Side-chain replacements in a minibinder against a ClpX zinc finger

The starting design was a 93-residue minibinder with four helices, modelled against a ClpX C4-type zinc finger protein from Rhizobium. All structures and outcomes here were model predictions, and experiments might show different effects on binding.

Target sequence: MAEFASSIDASPTDVFQDPACSFCGTSAGKCRVLIANSLRTAFVCEICAPIIASQVRDTIAQQDLQNGRKI

Starting design: SSKQHVQQIIAAFRALAKQSPEELKATVADMRKDMSKEEAIDWLEAEKTAITKLAKRILDEIEDEGGLREELKEAESAHLAHIDKKIDLVRAS

Predicted structure:
């Protein structure tokens, strides 16, 4: 869904807009750490990073469980 | 809108809280492949801290509209309780 893109006040088409966490929307000035991918098209803050890491681990474990079911 | 953004975060908290007992065990088993009990507990405690911080950041910035603040607190509580179940399983592992 495009709900995050539609709810962001800053235009998503602006070149080099003020960066914000791509996951929670918190602006760079309010984040302690904001890490970008190499292309600087996505950003993650210090709060969202561990939440995302746990979601990735859970997702992999669920996929592995489902693959074992398929046999 | 700020209401729509908060609703998305509530949905994320609820999604992160959903796991069957089988999935919970699989997640813990996967963690223990790479982590000691202490490391796995530290990981899960850091996740709880991050969830609490995110919820607080949102609550400090939103108006209560249609019970939205209560809905966020309920979603947060459910996710934290789910992580506690993982911690219990790690300790038993």
């Amino acid at each position: 869904m495009a709900e995050f893109a539609s709810s962001i006040d800053a235009s998503p088409t602006d070149v080099f807009q003020d960066p914000a966490c791509s996951f929670c929307g918190t602006s760079a000035g309010k984040c302690r750490v904001l890490i970008a991918n190499s292309l600087r098209t996505a950003f993650v803050c210090e709060i969202c990073a561990p939440i995302i890491a746990s979601q990735v681990r859970d997702t992999i474990a669920q996929q592995d469980l489902q693959n074992g079911r398929k046999i | 809108s700020s209401k729509q953004h908060v609703q998305q975060i509530i949905a994320a908290f609820r999604a992160l809280a959903k796991q069957s007992p089988e999935e919970l065990k699989a997640t813990v088993a996967d963690m223990r492949k790479d982590m000691s009990k202490e490391e796995a507990i530290d990981w899960l405690e850091a996740e709880k801290t991050a969830i609490t911080k995110l919820a607080k950041r949102i609550l400090d910035e939103i108006e209560d509209e249609g019970g939205l603040r209560e809905e966020l607190k309920e979603a947060e509580s459910a996710h934290l309780a789910h992580i506690d179940k993982k911690i219990d399983l790690v300790r038993a592992s």

Residue numbers refer to the binder unless marked as the target's. Helix 3 lay across a largely nonpolar patch formed by target Cys24, Ile47 and Ile51, with helix 1 alongside. Helix 2 followed the target's helix from Arg57 to Gln62, and Lys86 in helix 4 formed a salt bridge with target Asp58. Each variant was made from, and compared with, the best design up to that point, called the parent sequence.

1. The first variant had methionine in place of Gln8, asparagine in place of Leu54 and aspartate in place of Lys86. Gln8 had no lasting contact, Leu54 covered the nonpolar patch, and Lys86 paired with target Asp58. Predicted affinity was lower, and no reliable complex emerged. A polar group on the patch or an acid near target Asp58 could each have been responsible.

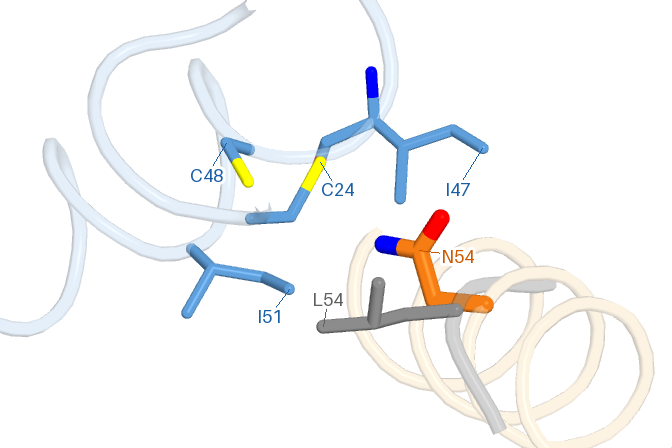
Asparagine in place of Leu54, overlaid on the parent's pose near target Cys24, Ile47 and Ile51, with the old side chain gray, the new one orange and target residues blue. Throughout, dashed lines are the polar contacts of just the one model drawn; a bond that most other predictions lack is treated as absent in the text.

2. Aspartate replaced Glu23, which rested against target Gln62, and glycine replaced Ala50, which touched target Ile51. The variant scored below the parent sequence and could not be placed with confidence. Both side chains had shortened, and glycine may also have loosened helix 3.

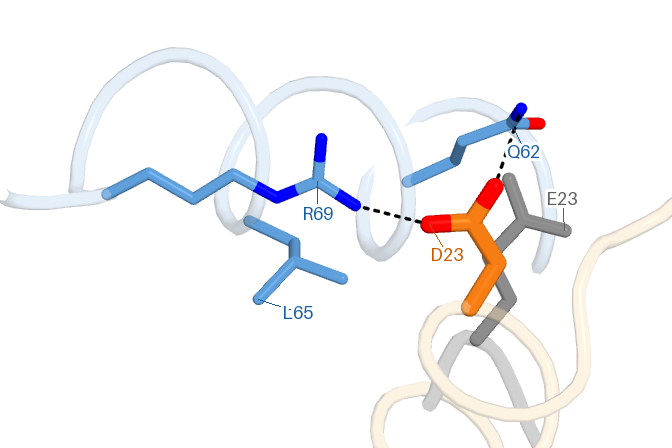
Aspartate in place of Glu23, with target Gln62, Leu65 and Arg69.

3. Arginine took the place of Gln8, glutamate of Gln19 and valine of Ala50. Gln8 was free of the target, Gln19 grazed target Asp58, and Ala50 met target Ile51. The predicted effect was negative, with the binding arrangement uncertain. Glutamate may have repelled target Asp58, or branched valine may have fitted the helix poorly.

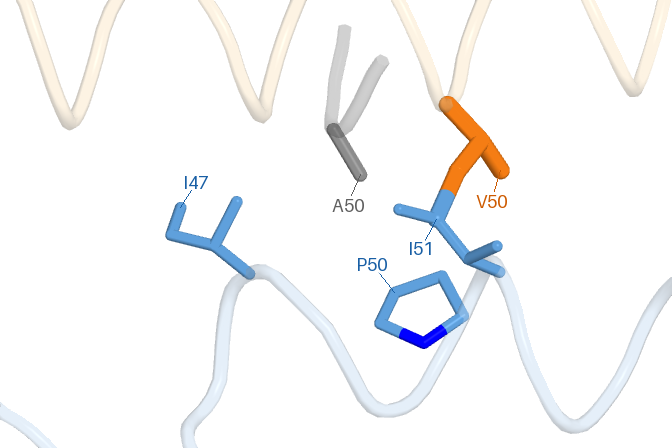
Valine in place of Ala50, with target Ile47, Pro50 and Ile51.

4. This variant carried glutamate in place of Gln4, histidine in place of Gln8, lysine in place of Glu22 and aspartate in place of Glu61. Neither glutamine held the target, Glu22 brushed target Leu65 and Arg69, and Glu61 paired with target Lys30. Predicted affinity was essentially unchanged, and the parent sequence stayed. Lys22 only skimmed target Leu65 and the other new residues made no lasting contact, suggesting that the lost salt bridge was dispensable.

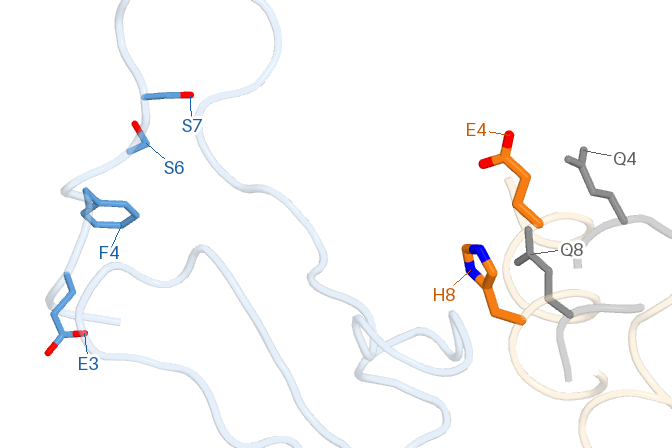
Histidine in place of Gln8 and glutamate in place of Gln4, with target Glu3, Phe4, Ser6 and Ser7.

5. Asparagine replaced Gln19, proline replaced Ile51 and leucine replaced Arg57. Gln19 grazed target Asp58, Ile51 met the target's own Ile51, and Arg57 lay over target Thr26 and Ile47 while pairing with target Glu46. The variant was predicted to bind worse and had no dependable placement. Proline probably disturbed helix 3, and leucine could not supply the salt bridge.

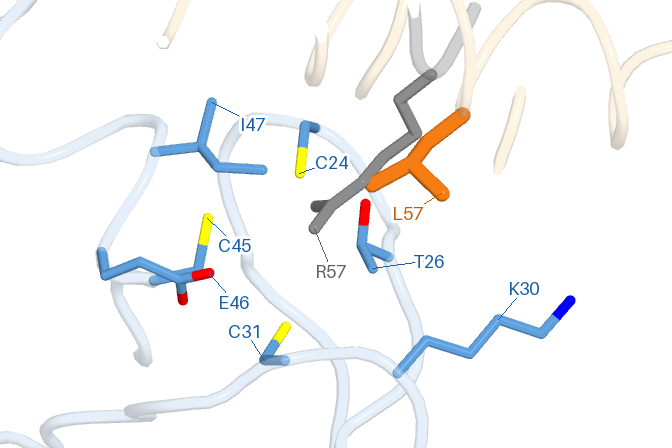
Leucine in place of Arg57, with target Thr26, Lys30, Glu46 and Ile47.

6. Valine went in place of Gln8, which had no lasting contact, and leucine in place of Ile9, which lightly touched target Cys24. The variant scored below the parent sequence, with no trustworthy model of the complex. Such sparse contacts did not explain the loss.

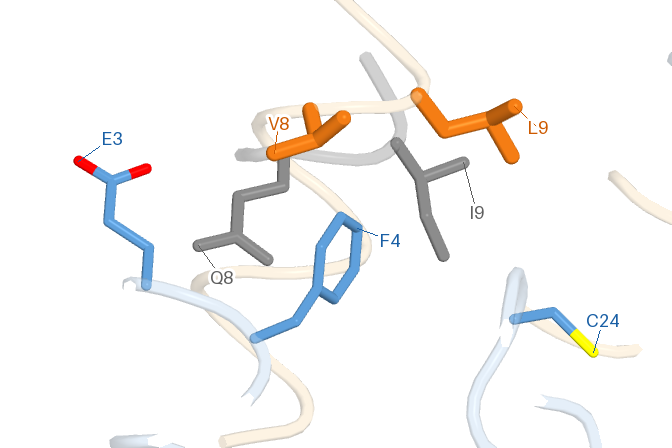
Valine in place of Gln8 and leucine in place of Ile9, overlaid on the parent's pose near target Glu3, Phe4 and Cys24.

7. Phenylalanine replaced Asp30, and lysine replaced Ile58. Asp30 paired with target Arg57 but sat near the like-charged target Asp64, while Ile58 had no regular partner. Predicted affinity was higher, and this became the parent sequence. Phe30 lay against target Arg57, Ile60 and Ala61, and Lys58 hydrogen-bonded to the backbone of target Cys24. Glu47 now paired with target Arg57, though close to target Asp58, and Glu61 lost its salt bridge. Nonpolar burial, relief of repulsion at position 30 and the new hydrogen bond could all have contributed.

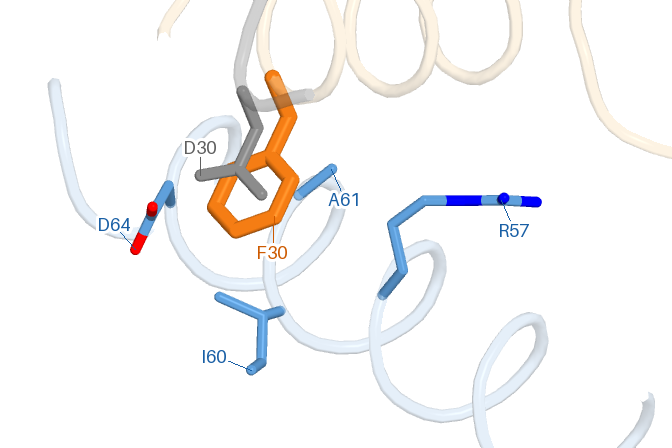
Phenylalanine in place of Asp30, with target Arg57, Ile60, Ala61 and Asp64.

8. The next variant had lysine in place of Gln19, phenylalanine in place of Trp43, isoleucine in place of Thr52 and tyrosine in place of His79. Gln19 brushed target Asp58 and Gln62, Trp43 now only grazed target Arg57, and the other two had no lasting contact. The predicted effect was positive, and all four were carried forward. Phe43 settled against target Ala53, Ser54 and Arg57, perhaps because a smaller ring fitted better, while the other new residues touched little or nothing. Asp34 took over from Glu47 in pairing with target Arg57, and Thr27 hydrogen-bonded to target Asp58.

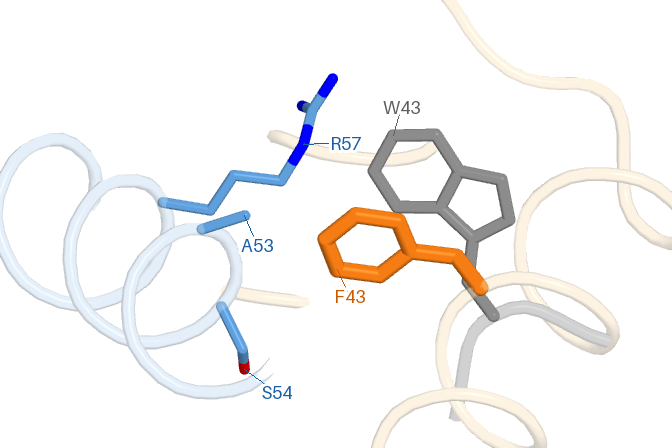
Phenylalanine in place of Trp43, with target Ala53, Ser54 and Arg57.

9. Tryptophan replaced Lys33, which had no regular partner, and histidine replaced Glu47, which hydrogen-bonded to target Ser54. Predicted affinity was much lower, and the model could not settle on a complex. Histidine may have lacked the reach or geometry for that bond, although the tryptophan could not be cleared of blame.

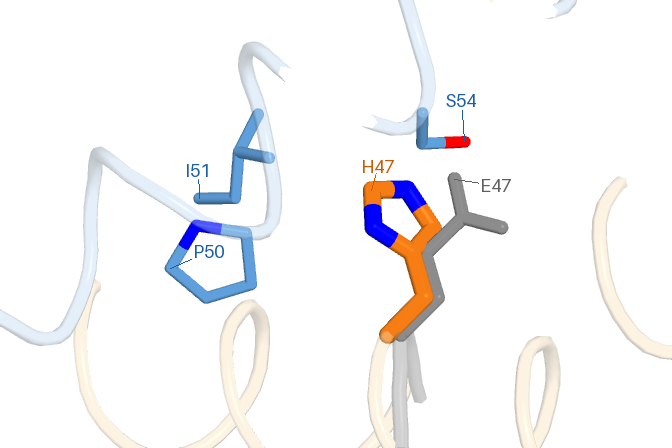
Histidine in place of Glu47, with target Pro50, Ile51 and Ser54.

10. Prolines went in place of Phe30 and Lys58, and isoleucine in place of Leu54. Phe30 covered target Arg57, Ile60 and Ala61, Lys58 bonded to target Cys24, and Leu54 touched target Cys24 and Ile47. The variant scored far below the parent sequence and lacked a reliable pose. Proline has no backbone hydrogen to donate, so helices 2 and 3 were probably both disrupted.

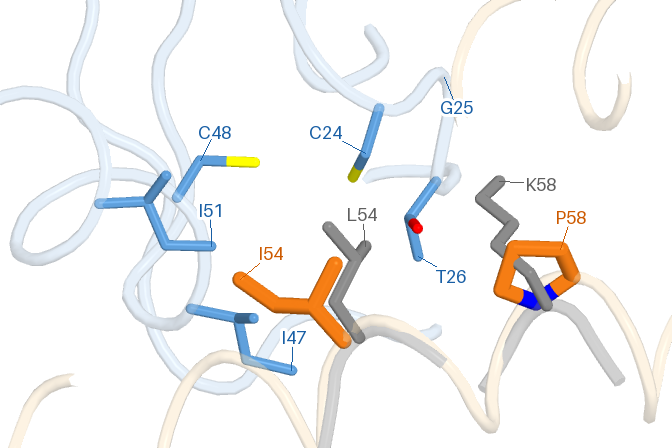
Isoleucine in place of Leu54 and proline in place of Lys58, overlaid on the parent's pose near target Cys24, Ile47 and Ile51.

11. Leucine replaced Lys53, which leaned on target Ile47, and arginine replaced Lys58, which bonded to the backbone of target Cys24. This variant was predicted to bind worse. Both contacts survived, Arg58 added a hydrogen bond to target Thr26, and Glu61 regained its salt bridge. Arg57 lost a hydrogen bond to the backbone of target Lys30, possibly displaced by its new neighbors, but the contacts gave no clear explanation.

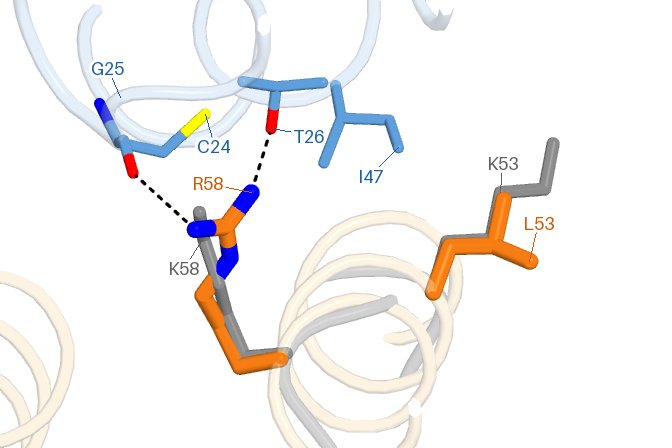
Arginine in place of Lys58 and leucine in place of Lys53, with target Cys24, Thr26 and Ile47.

12. Lysine replaced Glu23, threonine replaced Asp34, and glutamates replaced Leu54 and Arg57. Glu23 contacted target Gln62, Asp34 paired with target Arg57, Leu54 sat on the nonpolar patch, and Arg57 paired with target Glu46. The predicted effect was strongly negative, leaving no credible placement. The likely costs were two lost salt bridges, a charge on the patch and an acid facing target Glu46.

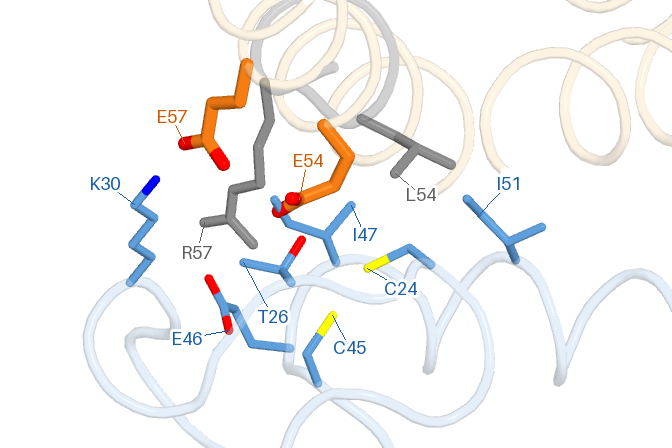
Glutamates in place of Arg57 and Leu54, overlaid on the parent's pose near target Cys24, Glu46, Ile47 and Ile51.

13. This variant had phenylalanine in place of Lys53, proline in place of Leu54 and tryptophan in place of Arg57. All three old residues touched target Ile47, and Arg57 also paired with target Glu46. It was predicted to bind far worse, and its position on the target was unresolved. A proline between two bulky rings probably distorted this stretch of helix 3.

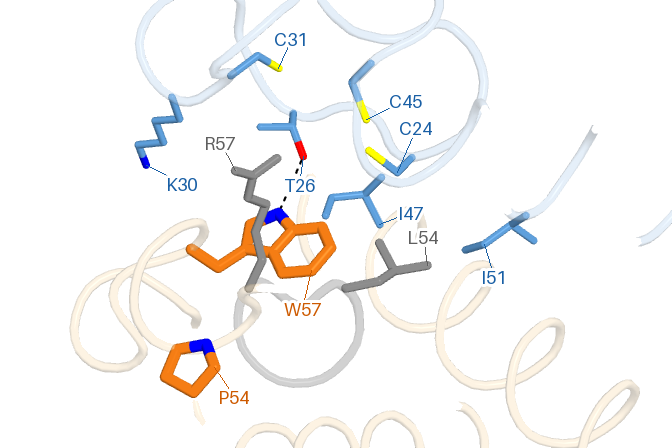
Tryptophan in place of Arg57 and proline in place of Leu54, with target Cys24, Thr26, Ile47 and Ile51.

14. Glutamine replaced Glu22, which now rested on target Leu65, and phenylalanine replaced Leu54, which met target Cys24 and Ile47. Predicted affinity was lower. Phe54 extended to target Cys48 and Ile51, but Gln22 only skimmed target Leu65, and Leu16 lost its hold on target Gln55. The larger ring may have gained local contact at the expense of the fit elsewhere.

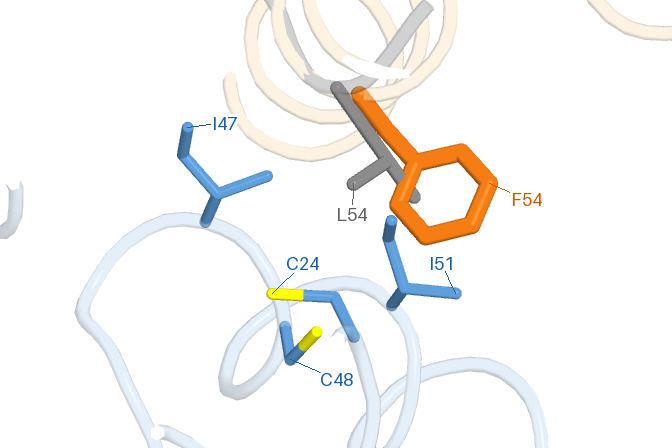
Phenylalanine in place of Leu54, with target Cys24, Ile47, Cys48 and Ile51.

15. Aspartate went in place of Glu23, methionine in place of Phe30, and phenylalanines in place of Ile51 and Leu54. Glu23 touched target Gln62, Phe30 covered target Arg57, Ile60 and Ala61, and the other two lay on the nonpolar patch. The variant scored well below the parent sequence, with no convincing complex. Two added rings may have crowded the patch, while methionine lacked the flat face of Phe30.

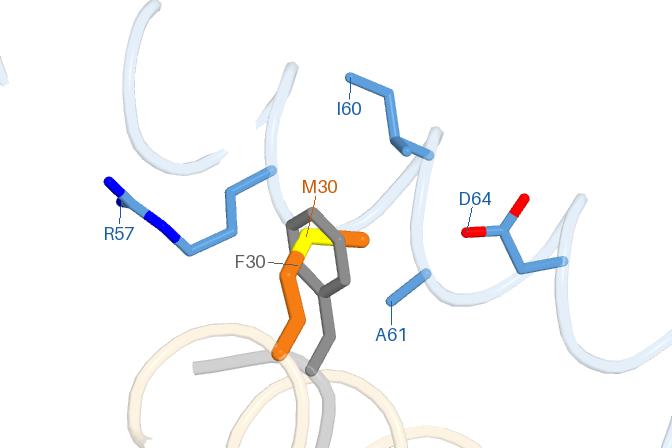
Methionine in place of Phe30, with target Arg57, Ile60, Ala61 and Asp64.

16. Leucines replaced Glu47, which hydrogen-bonded to target Ser54, and Lys53, which leaned on target Ile47. The predicted effect was negative. Leu47 touched target Ile51 and Ser54 without a hydrogen bond, and Leu53 still met target Ile47. Glu23 lost a backbone hydrogen bond to target Gln62, and Ala50 left target Pro50. The missing bond to the serine was a plausible cause, but Leu53 had also appeared in variant 11.

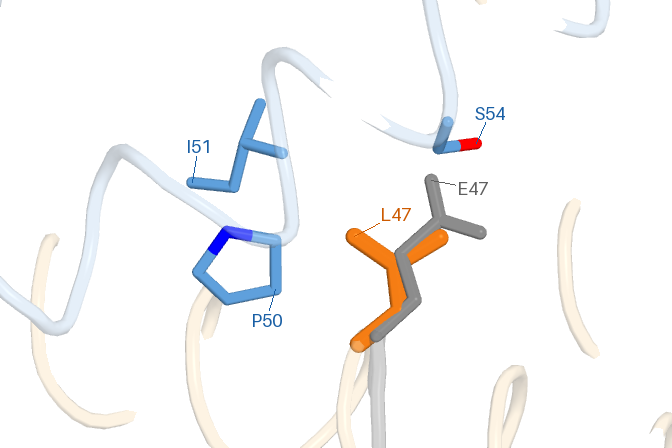
Leucine in place of Glu47, with target Pro50, Ile51 and Ser54.

17. Phenylalanine replaced Ala12, glutamate replaced Ala46 and alanine replaced Ile51. Neither original alanine had a lasting contact, while Ile51 met target Ile51. The variant was predicted to bind better and became the parent sequence. Phe12 now lay against target Ile51, which Ala51 only brushed, and Glu46 rested on target Pro50. Shrinking position 51 may have made room for the ring from helix 1.

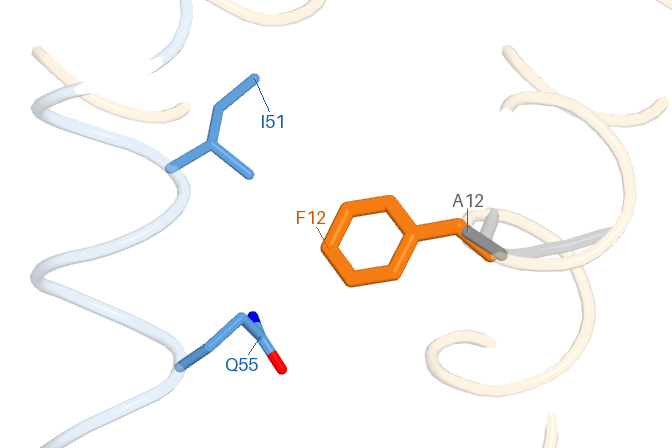
Phenylalanine in place of Ala12, with target Ile51 and Gln55.

18. Asparagine went in place of Leu16, which now only grazed target Gln55 and Asp58, and isoleucine in place of Thr27, which hydrogen-bonded to target Asp58. The variant scored above the parent sequence and succeeded it. Asn16 hydrogen-bonded to target Gln55, Ile27 lay against target Asp58 and Ala61, and Lys19 formed a salt bridge with target Asp58. That acid thus kept a polar partner, and each new side chain seemed well matched to its surroundings.

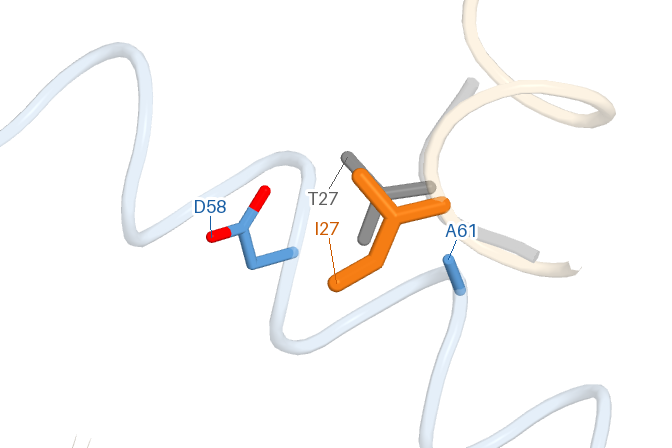
Isoleucine in place of Thr27, with target Asp58 and Ala61.

19. Isoleucine replaced Phe12, which covered target Ile51 and Gln55, and aspartate replaced Lys86, which paired with target Asp58. Predicted affinity was much lower. Ile12 reached only target Gln55, Asp86 had no lasting contact, and contacts around target Arg57 rearranged, with Asp34 losing its salt bridge. Poorer cover of target Ile51 and the charge reversal were both likely costs.

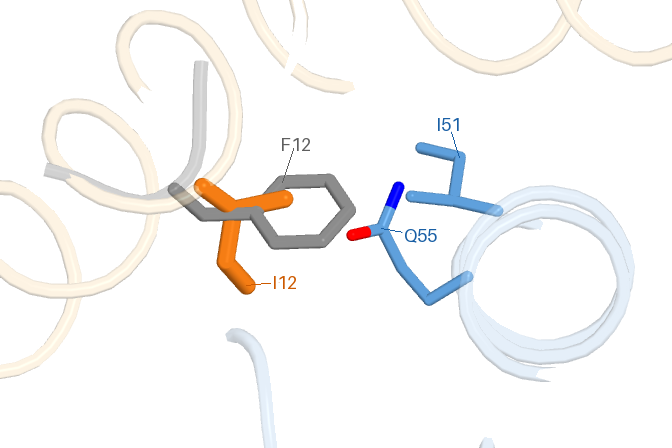
Isoleucine in place of Phe12, with target Ile51 and Gln55.

Variant 18 was the best design overall, combining the replacements from variants 7, 8, 17 and 18. It was predicted to bind far better than the starting design, and its interface was modelled with confidence.

Final design: SSKQHVQQIIAFFRANAKKSPEELKAIVAFMRKDMSKEEAIDFLEEEKTAAIKLAKRKLDEIEDEGGLREELKEAESAYLAHIDKKIDLVRAS

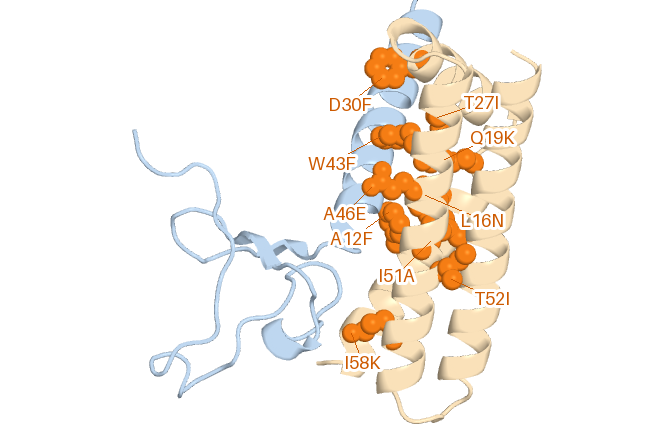
The final complex, with the target pale blue, the binder pale orange and side chains that differ from the start as orange spheres.

Since replacements always came in groups, the preferences at single positions remained inferences. On the patch formed by target Cys24, Ile47 and Ile51, the predictions favored closely fitted nonpolar side chains: leucine at 54, alanine at 50, and phenylalanine at 12 together with alanine at 51. Along the target's helix from Ala53 to Ala61, they favored phenylalanines at 30 and 43 and isoleucine at 27.

Around these, the predictions favored complementary polar partners: Arg57 for target Glu46, Asp34 for target Arg57, and Lys19 and Lys86 for target Asp58. Hydrogen bonds came from Asn16 to target Gln55, Glu23 to target Gln62, Glu47 to target Ser54 and Lys58 to the backbone of target Cys24. The predictions argued against prolines in the interface helices, acids facing target Glu46 or Asp58, leucine at 53, loss of Glu47, and any of the replacements tried for Leu54, whether polar, branched or larger.